# Mutating a minibinder against a Rossellomorea glycolipid-binding domain-containing protein

The starting design was a 72-residue minibinder: MKLSKKEKKERKKLIKSLAKEHGFEQLSDNQIEADFGGGRPVRFFLNEDTIEDVLDEFLVFLEQHLKDKEKN

Its target was a glycolipid-binding domain-containing protein from Rossellomorea, or possibly one domain of it: MIRWKNQREETEELSLTEKDGCITIQSTVHHSATEIRYSLELDRSWTFRKGSIRIGDRSLTLHADGSGSWSDGEHGPIEELTGAIDIDISCTPFTNSLPINRMEWVQGRTVSMDVVYLSVPDLTFRKVNQHYTLLRDSNGIREFCYQSPTYESSIFVDREGLVVDYPGLFLRI

The predicted pose of the binder on its target:
């Protein structure tokens, strides 16, 4: 069981299970008046394949083939998302681990990527460009420089690529 | 929802005003650097194509900064 808190002292509890070459994520995010539950299915390379998120009576499910094709299972391909590999869910630091664990990193080299940014609680999504740079790798902690369209900040991850500190936003507890 | 040019300008002006009030550094017309403690600066991009979203992000970071100051 992995736990984080955000800047409002709201908590997340996440379980990660590896079975038969799949990685399954089950998580609950406790916001003050609401509970957010999400699940992810990743392949053995940490590539996103399916995610479901539920908030009260609203829910969303997204599918990805791992090669840049996305759908919701009802309306065919979502063409505006084409080319993105990872999902980034706004209420959790967990999804920052997807590109970190999927890719190999050379210290000082910046990798540019398109991701599907899923905004919570409104459950809207769009493709955005992000950058990650491995800045330092010391004593089991890696520091990445993360850059979104709106800001850049450090993210610190443990040996398993899971966030321990996202300054100003999330802290492992 | 798409903001007008006037609304974008007002958001940029608001962010700069709040940054000045809290002693954050303006690196350029379109970039603010804020140290919310611990020596780990966050840089915000105020360009026309980012301004619609960056105010919300800036306020999230600022809210935490103000909570930390109240605790100390």
């Amino acid at each position: 069981m992995i736990r984080w808190k955000n800047q409002r002292e709201e908590t997340e509890e996440l379980s990660l299970t590896e079975k038969d070459g799949c990685i399954t994520i089950q998580s609950t995010v406790h916001h003050s008046a609401t509970e957010i539950r999400y699940s992810l299915e990743l392949d053995r390379s940490w590539t996103f394949r399916k995610g479901s998120i539920r908030i009260g009576d609203r829910s969303l499910t997204l599918h990805a083939d791992g090669s840049g094709s996305w759908s919701d299972g009802e309306h065919g391909p979502i063409e505006e998302l084409t080319g993105a590999i990872d999902i980034d869910i706004s209420c959790t630091p967990f999804t920052n681990s997807l590109p970190i664990n999927r890719m190999e990193w050379v210290q000082g080299r910046t990798v540019s990527m398109d991701v599907v940014y899923l905004s919570v609680p409104d459950l809207t999504f769009r493709k955005v460009n992000q950058h990650y740079t491995l800045l330092r790798d010391s004593n089991g902690i890696r520091e990445f420089c993360y850059q979104s369209p709106t800001y850049e900040s450090s993210i610190f991850v443990d040996r398993e690529g899971l966030v321990v500190d996202y300054p100003g936003l999330f802290l492992r507890i | 929802m798409k903001l007008s040019k006037k609304e974008k300008k007002e958001r940029k002006k608001l962010i700069k005003s709040l940054a000045k009030e809290h002693g954050f550094e303006q690196l350029s017309d379109n970039q603010i650097e804020a140290d919310f403690g611990g020596g780990r600066p966050v840089r915000f991009f105020l360009n026309e194509d980012t301004i619609e979203d960056v105010l919300d992000e800036f306020l999230v970071f600022l809210e935490q900064h103000l909570k930390d100051k109240e605790k100390n």

The binder's third strand lay along a target strand, with backbone hydrogen bonds from Arg43 and Phe45 to target Glu152 and Thr150, respectively. Its second helix ran from target Arg126, across Tyr151, to Gln7, Arg8 and Glu9.

All structures and binding effects here were computed, and none was tested experimentally.

## Step 1: F45S/E63Q

F45S/E63Q ranked worse than the start and was dropped. Binder Phe45 had covered target Gln147, Thr150, Tyr151 and Glu152, while Glu63, on the helix, had formed a salt bridge with target Arg8. The variant could not be placed reliably on the target. Losing the ring, the charge or both may have been responsible.

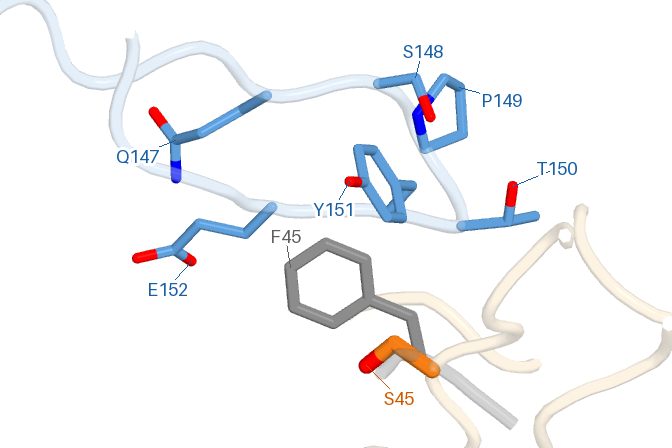
F45S is shown with the old side chain gray, the new one orange and target Gln147 through Glu152 blue. Throughout, dashed lines are the polar contacts of just the one model drawn; the description keeps to bonds found in a majority of the models.

## Step 2: F45I/F61A

Computed binding went down with F45I/F61A, so the starting design stayed. Isoleucine kept binder position 45 hydrophobic but removed its ring, and alanine removed the helix ring that had touched target Tyr151, Gly168 and Leu169. No dependable complex emerged, and the two effects could not be separated.

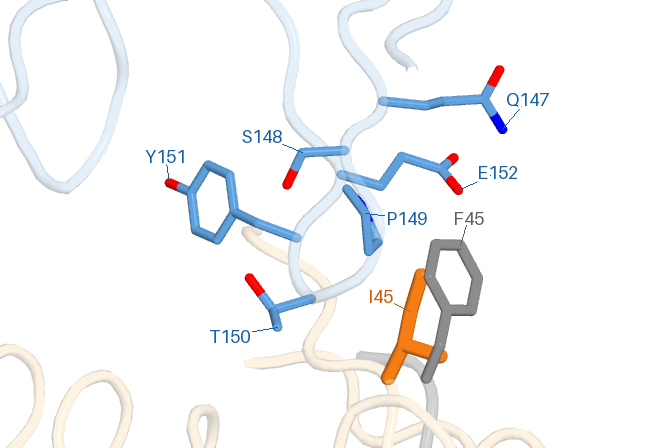
F45I is shown beside target Gln147 through Glu152.

## Step 3: V54A

V54A scored above the start and became the best design so far. This helix position touched target Thr150 both before and after, so a methyl group may simply have fitted more comfortably. Elsewhere, binder Arg40 lost a salt bridge with target Glu143 but also escaped the like charge of target Arg136.

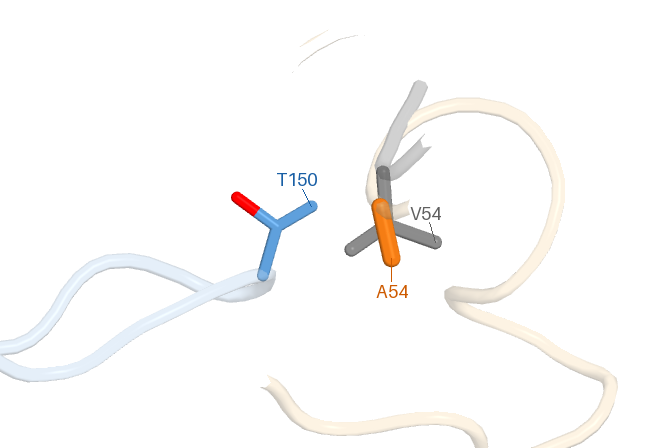
V54A is shown against target Thr150.

## Step 4: A54Q

The predicted effect of A54Q was negative, and alanine stayed. Where binder Ala54 had rested against target Thr150, the longer, polar glutamine left the binding geometry uncertain. Together with the valine result, this suggested a tight space.

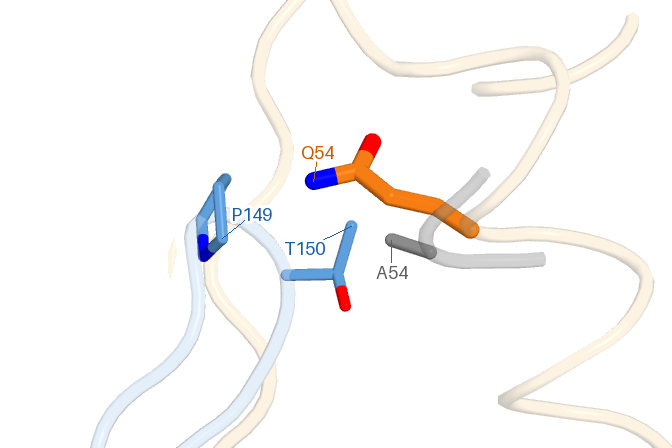
A54Q appears beside target Pro149 and Thr150.

## Step 5: F44M

F44M ranked better and was carried forward with V54A. On the binder strand, Phe44 had leaned on target Tyr151, whereas methionine only grazed Thr150 and Tyr151. Binder Phe36 gained contact with target Pro167 and Gly168, and binder Arg40 moved from target Phe156 and Pro167 to Leu135. Any benefit of the flexible methionine was therefore probably indirect.

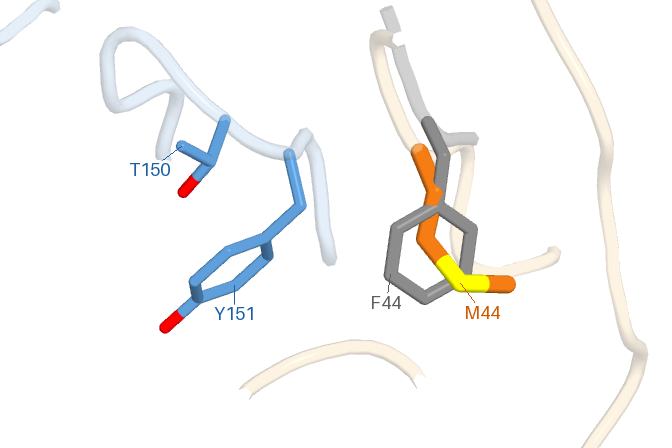
F44M is shown near target Thr150 and Tyr151.

## Step 6: P41E

P41E scored below the best design so far and was discarded. In a binder loop, proline had only brushed target Glu152, and glutamate made similarly faint contact with Glu152 through Ser154. Neighboring Arg40 gained a salt bridge with target Asp165 but lost its Leu135 contact and backbone hydrogen bond to Ser154, possibly a poor exchange.

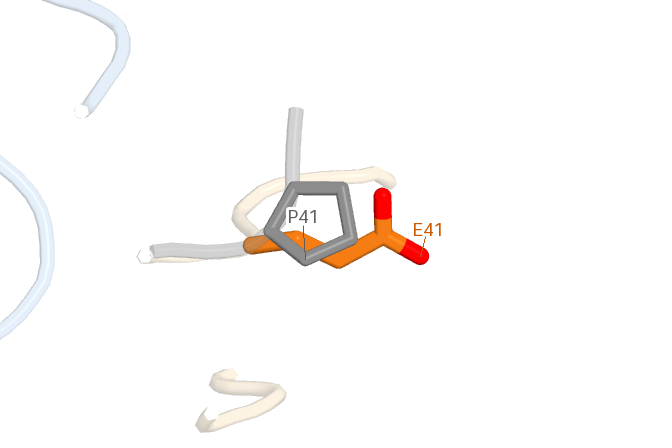
P41E is shown with no target residue near enough to draw.

## Step 7: E57H/Q64A

The E57H/Q64A variant was expected to be a stronger binder, and both helix mutations were kept. Histidine preserved glutamate's hydrogen bond to target Thr150 and its packing against Tyr151. Alanine, like glutamine, touched target Gln7 and Gly168. Burying less charge or polar surface may have helped, but neither mutation was tested alone.

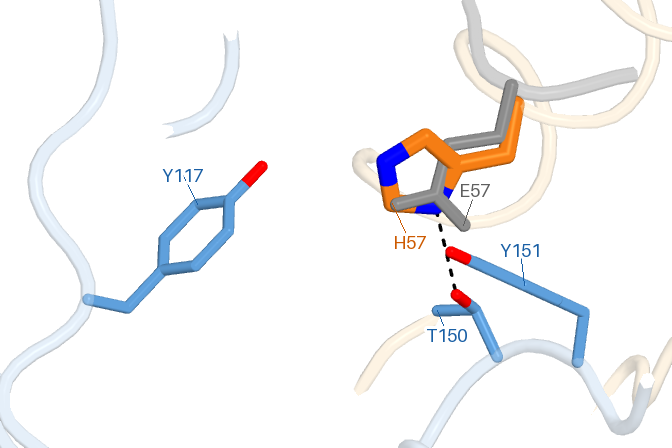
E57H appears with target Tyr117, Thr150 and Tyr151.

## Step 8: D53E

Computed binding went down sharply with D53E, which was rejected. Asp53, on the binder helix, had formed a salt bridge with target Arg126, and the variant had no trustworthy bound arrangement. Glutamate kept the charge and added just one methylene, suggesting that reach mattered as well as charge.

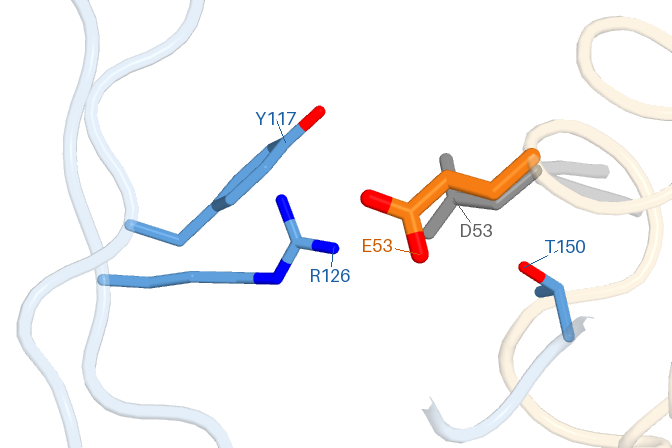
D53E, overlaid on the earlier design's pose, is shown with target Tyr117, Arg126 and Thr150.

## Step 9: T50Y

T50Y had a positive predicted effect and joined the best design so far. In the binder loop before the second helix, threonine had touched target Pro149. Tyrosine kept that contact and reached target Arg126 too, while binder Phe45 also picked up Pro149. An aromatic face can pack well against both proline and arginine, which plausibly explained the gain.

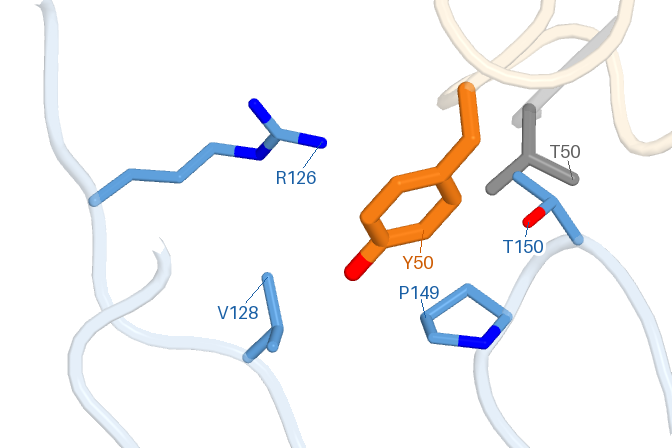
T50Y is shown among target Arg126, Val128, Pro149 and Thr150.

## Step 10: P41E

Tried on the updated design, P41E ranked about the same and was not adopted. Either side chain only skimmed the target. Binder Arg40 again gained target Asp165 as a partner, now giving up Leu135 and a salt bridge with Glu152. The contrast with step 6 suggested that this loop mutation's cost depended on the surrounding sequence.

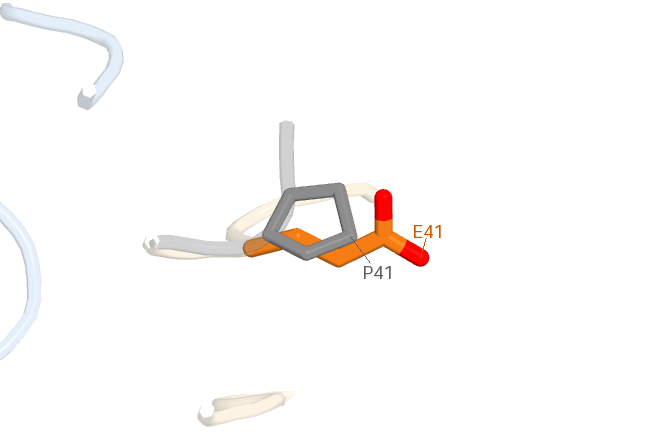
P41E appears without target residues, none being close enough to draw.

## Step 11: V60I

V60I left computed binding essentially unchanged, so valine remained. Both side chains reached from the binder helix to target Gln7 and Leu169. The site apparently accepted an extra carbon without rewarding it.

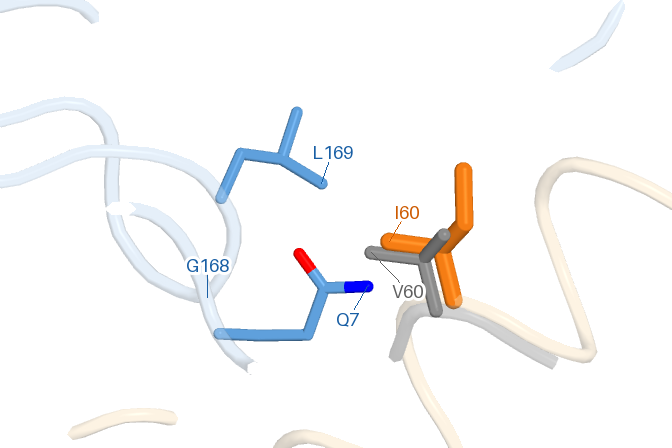
V60I is shown beside target Gln7, Gly168 and Leu169.

## Step 12: A64P

A64P ranked worse and was set aside. Binder Ala64 had touched target Gly168, whereas proline met Gln7 instead, and binder Phe36 lost target Pro167 and Gly168. Proline lacks the backbone hydrogen-bond donor that a helix uses, so local distortion was a likely cause.

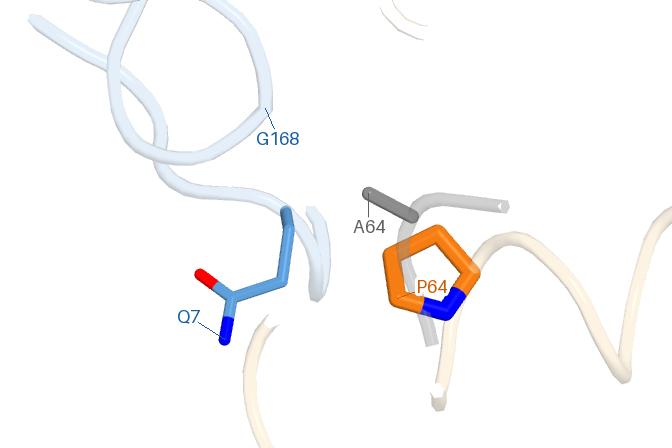
A64P appears next to target Gln7 and Gly168.

## Step 13: F24I/M44F

F24I/M44F was expected to give a weaker binder, and neither mutation was kept. Binder loop position 24 had no lasting target contact with either residue. Restoring Phe44 replaced methionine's light touch with packing against target Tyr151, while binder Phe36 lost target Pro167 and Gly168. This pair alone could not show which mutation carried the cost.

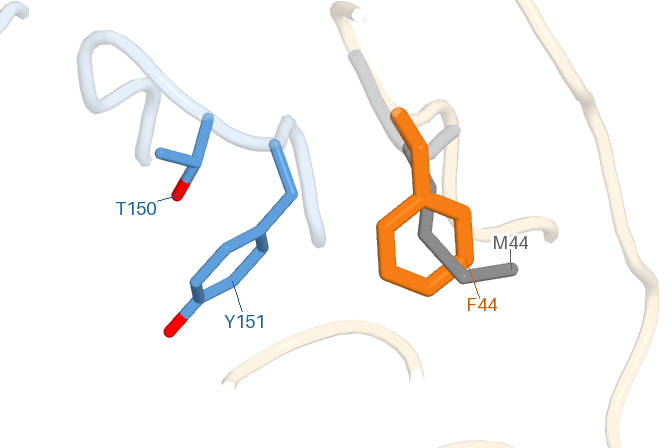
M44F, from the double mutation, is shown with target Thr150 and Tyr151.

## Step 14: M44F

M44F alone scored about level with the best design so far, and Met44 stayed. Phenylalanine again engaged target Tyr151 while binder Phe36 lost its contacts, and binder Tyr50 now reached target Val128. Methionine's earlier advantage thus seemed to depend on context. The comparison also implicated F24I in step 13, perhaps through the binder's own fold, since target contacts offered no explanation.

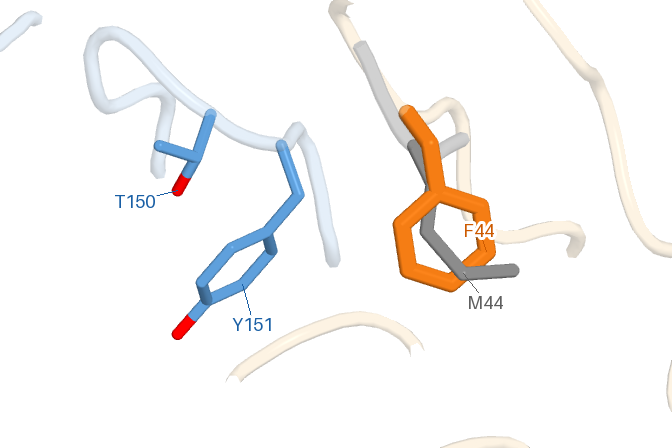
The single mutation M44F is shown with target Thr150 and Tyr151.

## Step 15: Y50R

The predicted effect of Y50R was strongly negative, and tyrosine was retained. Its ring had lain against target Arg126 and Pro149; with arginine, the binder found no convincing placement. Repulsion from target Arg126 was a plausible reason, especially as neutral threonine had been tolerated here without a ring.

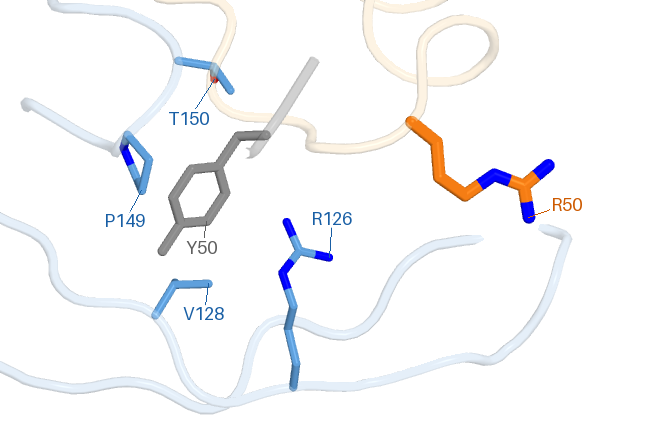
Y50R, overlaid on the earlier design's pose, appears with target Arg126, Val128, Pro149 and Thr150.

## Step 16: F61W

F61W ranked far worse and was dropped. From the binder helix, Phe61 had spanned target Tyr151, Gly168 and Leu169. Tryptophan kept Tyr151 and added a hydrogen bond to it, but lost the other two. The bulkier ring probably fitted this patch poorly.

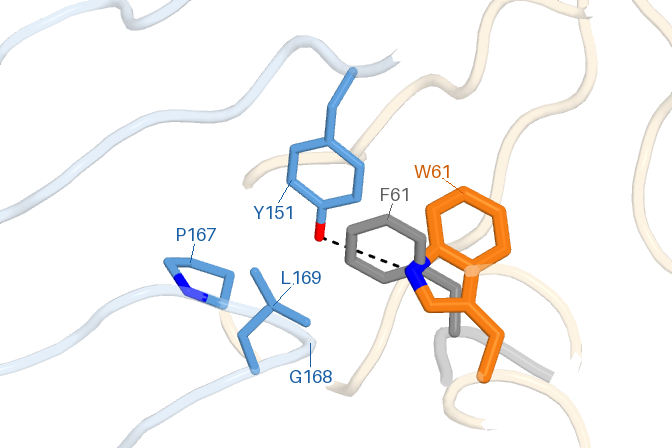
F61W is shown among target Tyr151, Pro167, Gly168 and Leu169.

## Step 17: F45T

With F45T, computed binding went down steeply, so Phe45 stayed. Threonine preserved the binder strand's backbone hydrogen bond to target Thr150 and still touched that residue, but packing against Gln147, Pro149, Tyr151 and Glu152 disappeared. This single mutation pointed to the ring's broad coverage as important, consistent with steps 1 and 2.

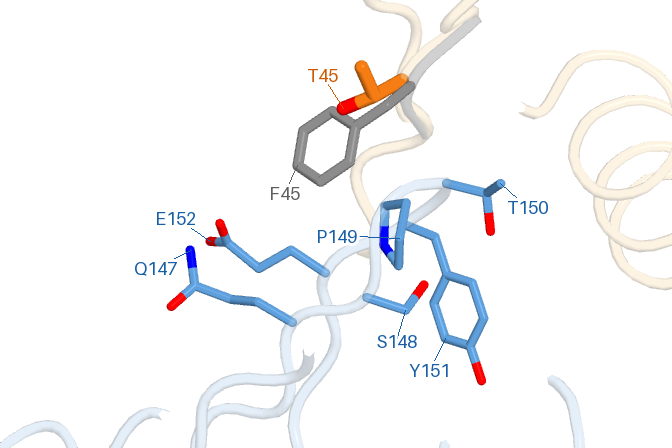
F45T appears beside target Gln147 through Glu152.

## Step 18: E63W

E63W scored below the best design so far and was not kept. Glu63, on the binder helix, had made a hydrogen bond to target Gln7 and a salt bridge with Arg8. Tryptophan touched both and hydrogen-bonded to the Gln7 backbone, but this apparently did not make up for the lost charge pair.

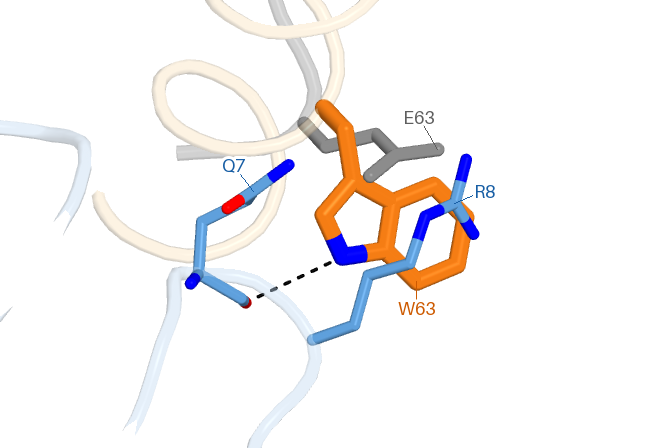
E63W is shown with target Gln7 and Arg8.

## The final design: F44M/T50Y/V54A/E57H/Q64A

The best design overall, reached in step 9, ranked far better than the start and had a confidently predicted interface. Its sequence was: MKLSKKEKKERKKLIKSLAKEHGFEQLSDNQIEADFGGGRPVRMFLNEDYIEDALDHFLVFLEAHLKDKEKN

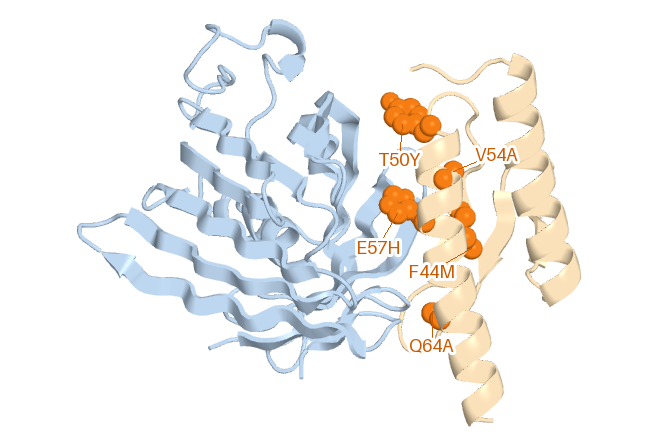
The final complex shows the target in pale blue and the binder in pale orange, with side chains that differ from the start as orange spheres.

## What this target wanted from a binder

The predictions favored a binder strand paired with the backbone of target Thr150 and Glu152, supported by well-fitted aromatic rings. Binder Phe45 covered the target from Gln147 to Glu152, Phe61 spanned target Tyr151, Gly168 and Leu169, and Tyr50 lay against target Arg126 and Pro149.

They also favored acids opposite the target's arginines: a short aspartate at binder position 53 for Arg126, and glutamate at 63 for Arg8. A small alanine suited position 54, while His57 and Ala64 were supported only as a pair. Position 60 accepted valine or isoleucine, and position 44 ultimately accepted methionine or phenylalanine.

On the binder, the predictions argued against removing the ring at 45, enlarging the ring at 61, lengthening 53 or 54, and placing arginine at 50, tryptophan at 63 or proline at 64. Glutamate at 41 brought no gain, and Phe24 seemed worth keeping despite having no steady role at the interface.